Scientist: The target is an ArsR family transcriptional regulator from Flavobacterium: MLTESRVDILKIIHKNSKITIRELSENIGLSLSAIDKNLLFLKDLGILKRMKGANGGYWVIHFKLP

The starting binder is a nanobody, numbered sequentially along its chain: EVQLVESGGGLVQAGGSLGLSCSASGLTFRYNIMGWYRQAPGKQREFVARILLEFLIDYADTVKGRFTISRDNAKNTVYLQMNSLKPEDTAVYYCSSLTLSGGSYWGQGTLVTVSS

Here is the predicted structure of the unmutated complex.
């Protein structure tokens, strides 16, 4: 289930795919562990993926419908 | 009860345009993945487009650049604008809704016929 915090995470990542967990925590006002739990949920759902790049990691938003 | 009702189908000449709508009721529209599928006579139903929120959009390769999906959450309506239509786009178009918990709902379809 998408919550407002999870929607906010997706919106922020959509605008800045290189955003860090610390920056997400600061932007949303949730603890680092709460951000981690929400990111894990989005990754497990298949909407979000962490990628490695030449200058560090970045987020990719994908989704598939049946 | 969830209901999805498609409209806007009809007959159009190749190269033309047609806009489809799907009105949804009985669900929390904003958080559902909304989509369009189509089924041509004698063929399997195929994915056309899907949208989550206002900005997470995916298209089938065969319609990219010609079709646009959008949604109006205040009206509980999803749209499919179809441009540069080809005879191969002839099909019954179905609106779909998928909850993230796995529930799925389908409309009854609207026929689009593209004549050469």
């Amino acid at each position: 289930m998408l919550t407002e915090s999870r929607v906010d995470i997706l919106k922020i990542i959509h605008k800045n795919s290189k955003i860090t967990i610390r920056e997400l925590s600061e932007n949303i006002g949730l603890s680092l562990s709460a951000i981690d739990k929400n990111l894990l949920f989005l990754k497990d759902l298949g909407i979000l993926k962490r990628m490695k790049g030449a200058n560090g990691g970045y987020w990719v938003i994908h989704f598939k419908l049946p | 009860e969830v209901q999805l009702v498609e409209s806007g189908g009809g007959l159009v000449q190749a190269g033309g345009s047609l806009g489809l709508s799907c009105s949804a009721s009985g669900l929390t529209f904003r958080y559902n993945i909304m989509g369009w599928y189509r089924q041509a006579p004698g063929k399997q139903r195929e994915f056309v487009a899907r949208i989550l929120l206002e900005f997470l959009i995916d298209y089938a390769d065969t319609v990219k650049g010609r079709f646009t999906i959008s949604r109006d959450n205040a009206k509980n309506t999803v749209y499919l604008q179809m441009n540069s239509l080809k005879p191969e786009d002839t099909a019954v178009y179905y609106c779909s809704s998928l909850t993230l918990s796995g529930g799925s709902y389908w409309g009854q379809g609207t026929l689009v016929t593209v004549s050469s």

Where does it sit?

Colleague: All structures and outcomes here are computed predictions, untested by experiment. The nanobody covers a target helix bearing Glu4, Val7, Leu10, Lys11 and His14, and a neighboring hydrophobic patch around Ile61, Phe63 and Leu65. In CDR1, its Tyr31 hydrogen-bonds to target Glu4, while its Arg30 lies near the like-charged Lys11. CDR2 spans helix and patch, and Leu100 in CDR3 meets target Leu2 and Leu45.

Scientist: What does M34S+F55H do?

Colleague: Predicted affinity hardly moves. Binder Met34 has no steady contact, whereas Phe55 rests on target Leu10, Lys11 and His14. The mutant's placement is uncertain, so contacts can't explain the tie. The parent sequence stays.

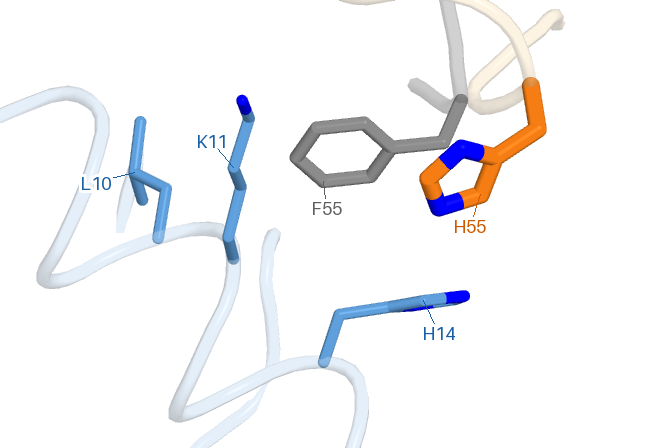
F55H beside target Leu10, Lys11 and His14, with the old side chain gray, the new one orange and target residues blue. Throughout, dashed lines are the polar contacts of just the one model drawn; the text goes by what most predictions agree on, which may be fewer bonds.

Scientist: And L53V+L98M?

Colleague: The calculation is indifferent, so neither is kept. The pose shifts: the shorter Val53 only grazes target Val7 and Lys11, and Met98 trades leucine's contact with target Pro66 for a brush with Leu45 and Leu65. Extra packing by binder Tyr31 may offset lost contacts with target Leu2.

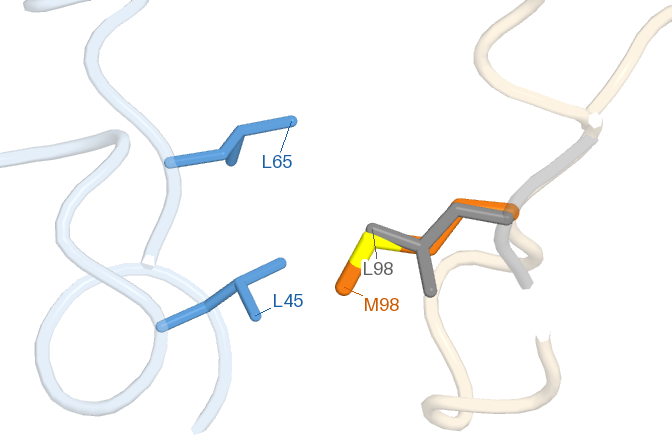
L98M near target Leu45 and Leu65, with the old binder overlaid on the new pose.

Scientist: How about I33D+L100F?

Colleague: The modelled interaction gets stronger, making this the parent sequence. Phe100 keeps target Leu2 and Leu45 and also reaches Ile47, while Asp33 gives up isoleucine's packing on target Phe63 and Leu65. The larger ring plausibly outweighs that loss, though neither mutation is tested alone.

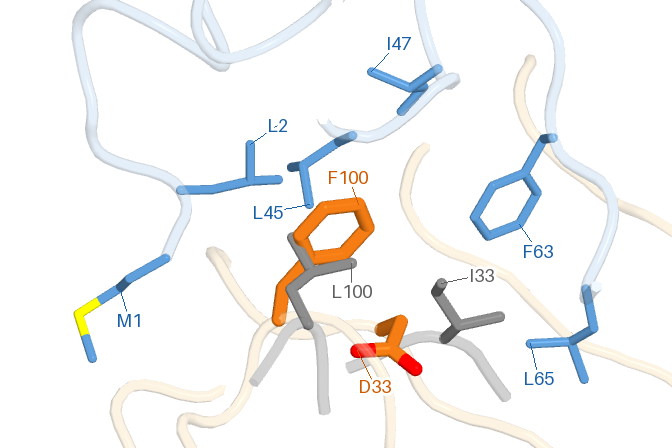
L100F and I33D with target Leu2, Leu45, Ile47, Phe63 and Leu65.

Scientist: What follows from D33I+F55W?

Colleague: Predicted affinity is higher, and both carry forward. The restored Ile33 lies against target Leu2, Phe63 and Leu65. Trp55 covers target Leu10 and Ile61 as well as the Lys11 and His14 that phenylalanine touches in the parent. Both probably bury more hydrophobic surface.

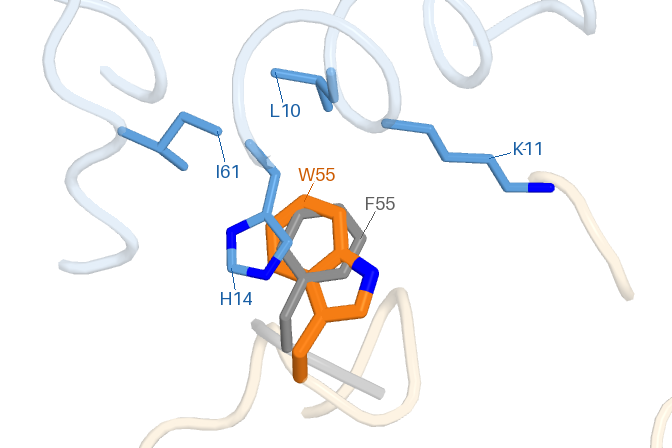
F55W against target Leu10, Lys11, His14 and Ile61.

Scientist: What about Y31F alone?

Colleague: It is strongly disfavored by the calculation. Binder Tyr31 sits against target Thr3, Glu4 and Val7, and the mutant has no reliable pose. Only a hydroxyl is removed, but the starting hydrogen bond is already absent in this parent, so the contacts leave the drop unexplained.

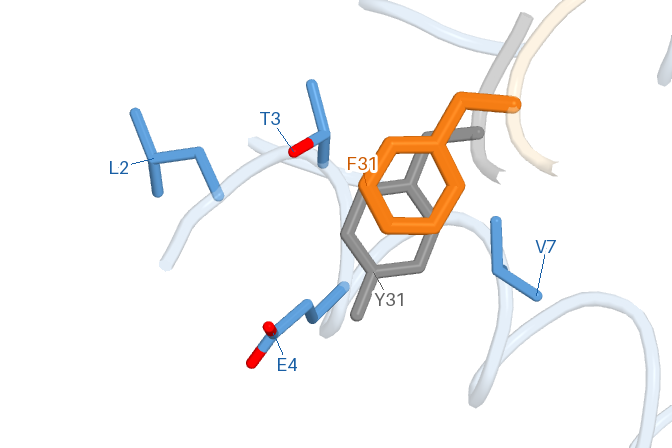
Y31F near target Leu2, Thr3, Glu4 and Val7.

Scientist: And Y31S+W55F+F100L?

Colleague: Predicted affinity is lower, and the parent sequence stands. Ser31 loses the ring's contacts and just skims target Leu2, while Phe55 lets go of target Leu10 and Ile61. Leu100 exchanges target Phe41 for Leu2 and Ile47. Shrinking these side chains likely costs packing.

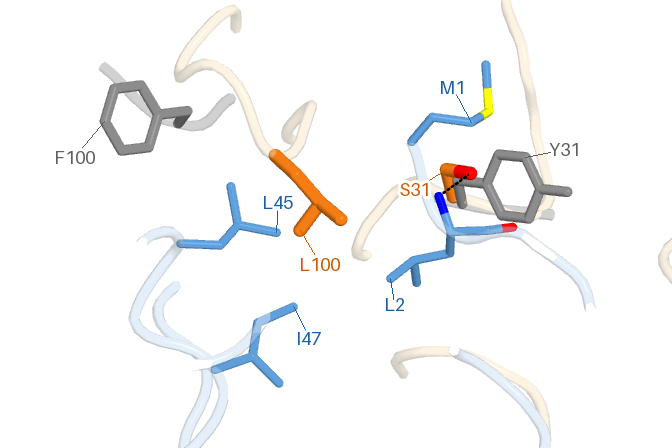
F100L and Y31S near target Leu2, Leu45 and Ile47, with the old binder overlaid on the new pose.

Scientist: How does Y31K+I51T+F100I fare?

Colleague: The modelled interaction gets much weaker, with no dependable placement. The binder loses the ring on target Val7 and the ring on target Phe41 and Leu45, while its Ile51 only grazes Phe63 to begin with. The blame can't be divided.

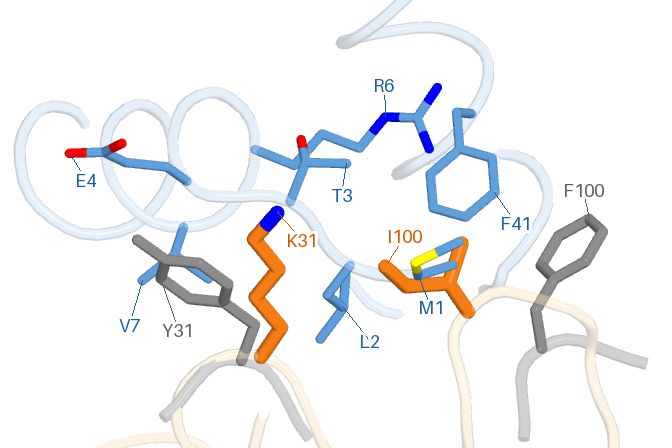
F100I and Y31K near target Thr3, Glu4, Val7 and Phe41, with the mutant overlaid on the parent's pose.

Scientist: What of T28I+W55F+F100L?

Colleague: The calculation heavily disfavors it and settles on no pose. Binder Thr28 has no steady contact to lose. The other mutations again shrink side chains that cover target Leu10, Ile61 and Phe41, which may be the cost.

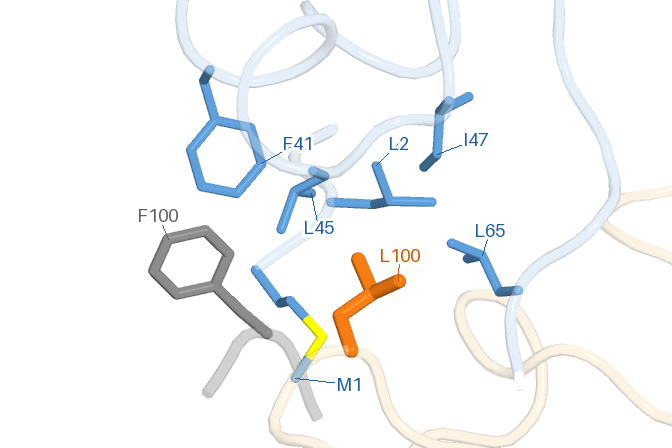
F100L near target Leu2, Phe41, Leu45 and Ile47.

Scientist: And R30D+Y31F+F100L?

Colleague: This one is favored by the calculation and becomes the parent sequence. Phe31 lies on target Glu4 and Val7. Leu100 moves from target Phe41 and Leu45 to Thr3 and Arg6, making a backbone hydrogen bond with Arg6, and binder Arg50 regains its hydrogen bond to the target Phe63 backbone.

Scientist: Why, when Y31F alone does so poorly?

Colleague: Context evidently matters. Neither Arg30 nor Asp30 makes steady contact here, but a negative charge may suit a helix carrying Arg6 and Lys11. No mutant isolates R30D, so the credit belongs to the combination.

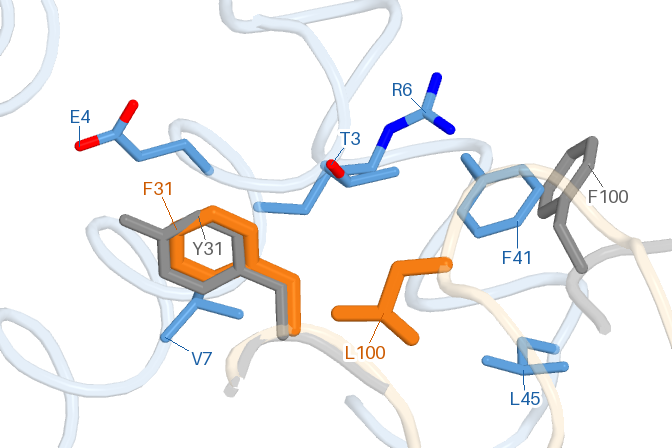
F100L and Y31F with target Thr3, Glu4, Arg6 and Val7, with the old binder overlaid on the new pose.

Scientist: What happens with I33W?

Colleague: Predicted affinity falls sharply, and the pose becomes uncertain. Binder Ile33 nestles against target Phe63 and Leu65, where tryptophan is probably too bulky.

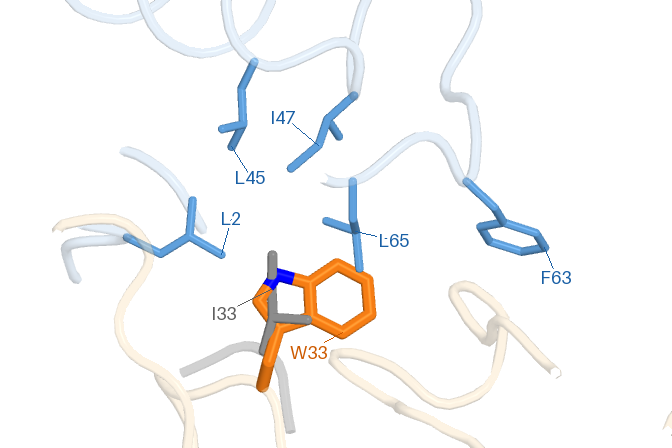
I33W near target Leu45, Ile47, Phe63 and Leu65.

Scientist: And L52Y+L56F?

Colleague: The modelled interaction is far weaker, without a trustworthy pose. Both binder leucines touch target Phe63, and Leu56 also meets Ile47 and Ile61. Rigid rings may crowd that patch.

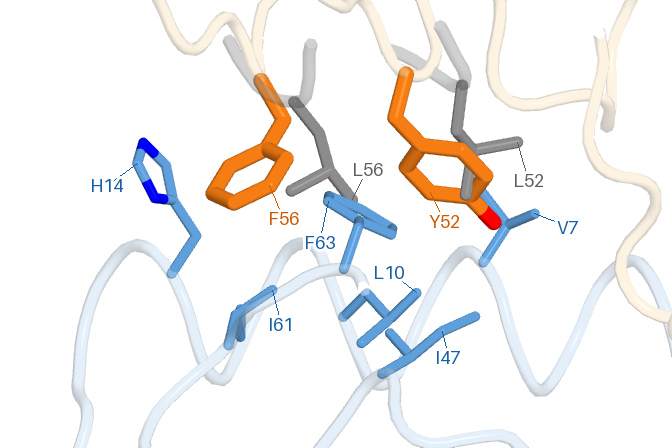
L56F and L52Y near target Leu10, Ile47, Ile61 and Phe63.

Scientist: How about L53Y+W55Y+S101T?

Colleague: It is strongly disfavored, and the calculation can't place it reliably. In the parent, Leu53 and Trp55 cover the target helix from Val7 to His14, while Ser101 brushes target Thr3, Arg6 and Phe41. The tyrosines may fit that helix poorly.

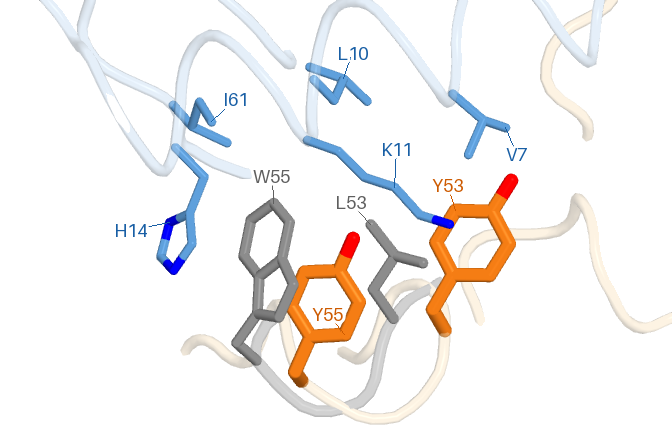
W55Y and L53Y along target Val7, Leu10, Lys11 and His14.

Scientist: What does R50V+S101H give?

Colleague: Much lower predicted affinity and no clear pose. Binder Arg50 bonds to the target Phe63 backbone and lies along Phe63 and Leu65. Valine lacks both the reach and a side-chain donor, though His101 could share the blame.

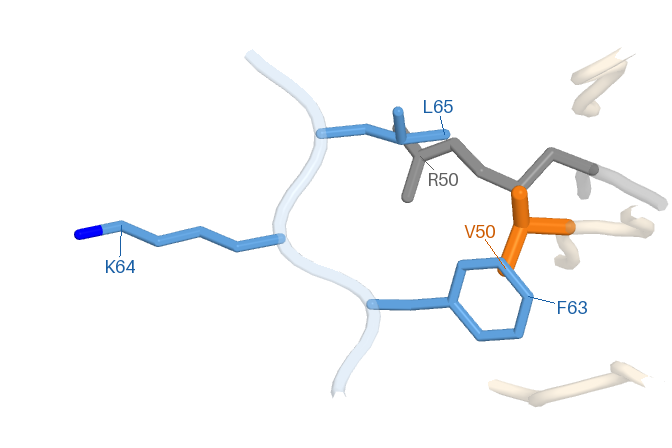
R50V beside target Phe63, Lys64 and Leu65.

Scientist: And R50N+L100Y+S101A?

Colleague: Again the modelled interaction weakens greatly, and placement is unreliable. Asparagine can donate hydrogen bonds but may be too short to replace Arg50. Tyr100 might also disturb the contact with target Arg6, while Ala101 replaces a marginal contact.

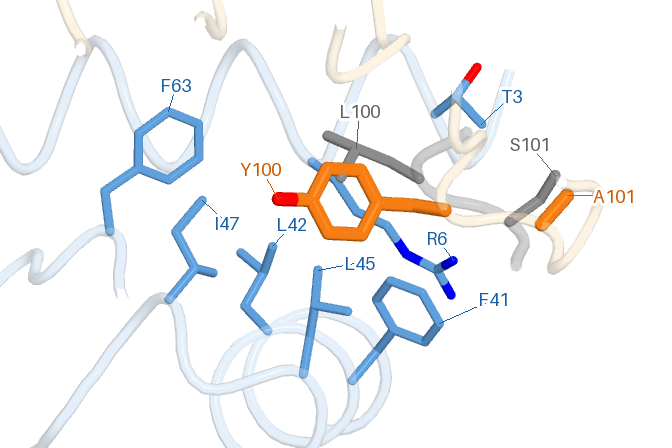
L100Y and S101A near target Thr3, Arg6 and Phe41, with the mutant overlaid on the parent's pose.

Scientist: What about L56Y?

Colleague: The calculation disfavors it by a wide margin. Tyr56 gains a hydrogen bond to target His14 and keeps Ile61 and Phe63, but leaves Ile47. Binder Phe31, Leu53 and Trp55 lose target Glu4, Lys11 and Ile61 respectively. The new bond apparently can't pay for the disturbed packing.

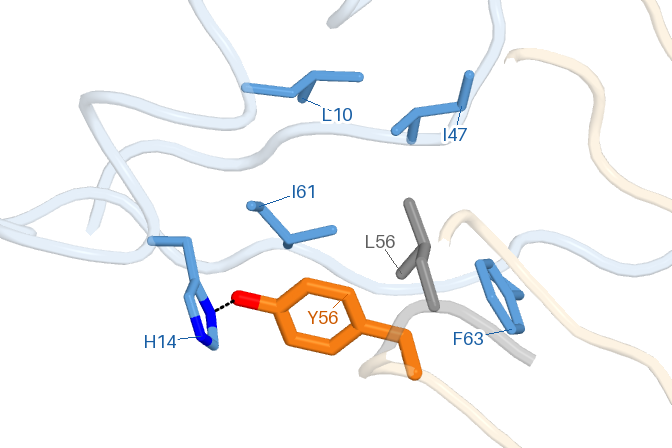
L56Y with target His14, Ile47, Ile61 and Phe63.

Scientist: And N32T?

Colleague: Predicted affinity is higher, so it joins the parent sequence. Neither residue steadily touches the target, so contacts offer no explanation. Threonine might help shape CDR1 between Phe31 and Ile33.

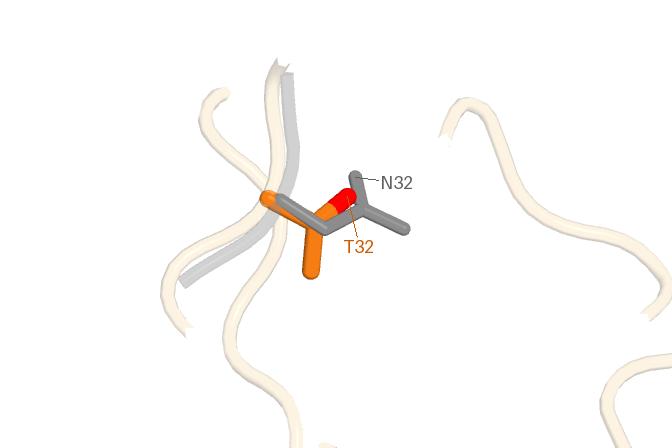
N32T, with no target residue close enough to be drawn.

Scientist: What does S101D do?

Colleague: The modelled interaction is essentially unchanged, and serine stays. Asp101 settles against target Thr3, which serine only brushes, but forms no salt bridge with nearby Arg6.

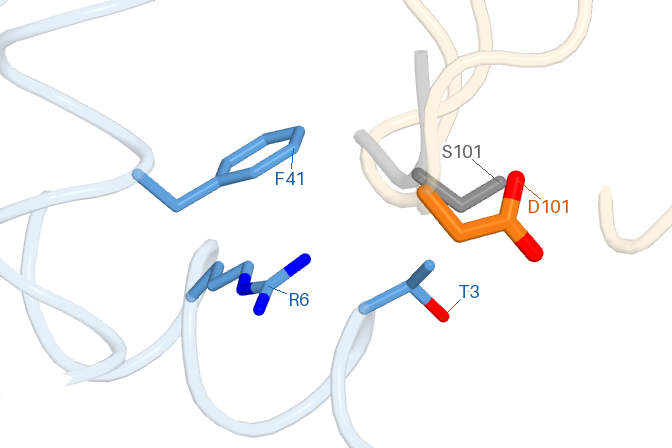
S101D near target Thr3, Arg6 and Phe41.

Scientist: And L53Y by itself?

Colleague: Predicted affinity is far lower. Tyr53 touches target Val7 and Lys11 just as leucine does, but binder Leu52 loses target Phe63 and Trp55 loses Leu10. The larger ring seems to push its neighbors out of place.

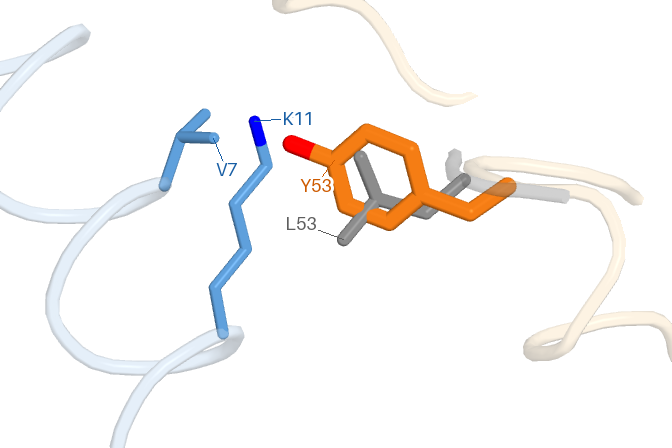
L53Y against target Val7 and Lys11.

Scientist: Which design comes out best?

Colleague: The one carrying R30D+Y31F+N32T+F55W, with far higher predicted affinity than the start and a moderately confident interface: EVQLVESGGGLVQAGGSLGLSCSASGLTFDFTIMGWYRQAPGKQREFVARILLEWLIDYADTVKGRFTISRDNAKNTVYLQMNSLKPEDTAVYYCSSLTLSGGSYWGQGTLVTVSS

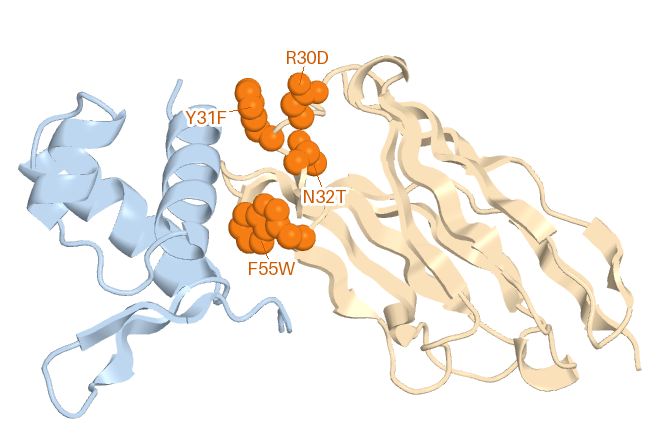
The final complex, with the target pale blue, the binder pale orange and side chains differing from the start as orange spheres.

Scientist: So what does this target want?

Colleague: The predictions favor a close-fitting hydrophobic surface with a few polar anchors. Against the target helix, that means an aromatic ring at binder position 31, leucine at 53 and tryptophan at 55, which also reaches target Ile61. Around target Phe63, they favor binder Ile33, Leu52 and Leu56, with Arg50 long enough to bond to the backbone. Binder Leu100 holds target Thr3 and Arg6, and binder Asp58 forms a salt bridge with target Lys64, although no mutant probes it.

Away from direct contact, Thr32 is favored, as is Asp30 in combination with Phe31 and Leu100. The predictions argue against bulky rings at 33, 53 and 56 and, less conclusively, against a ring at 52 or shorter side chains at 50 and 55.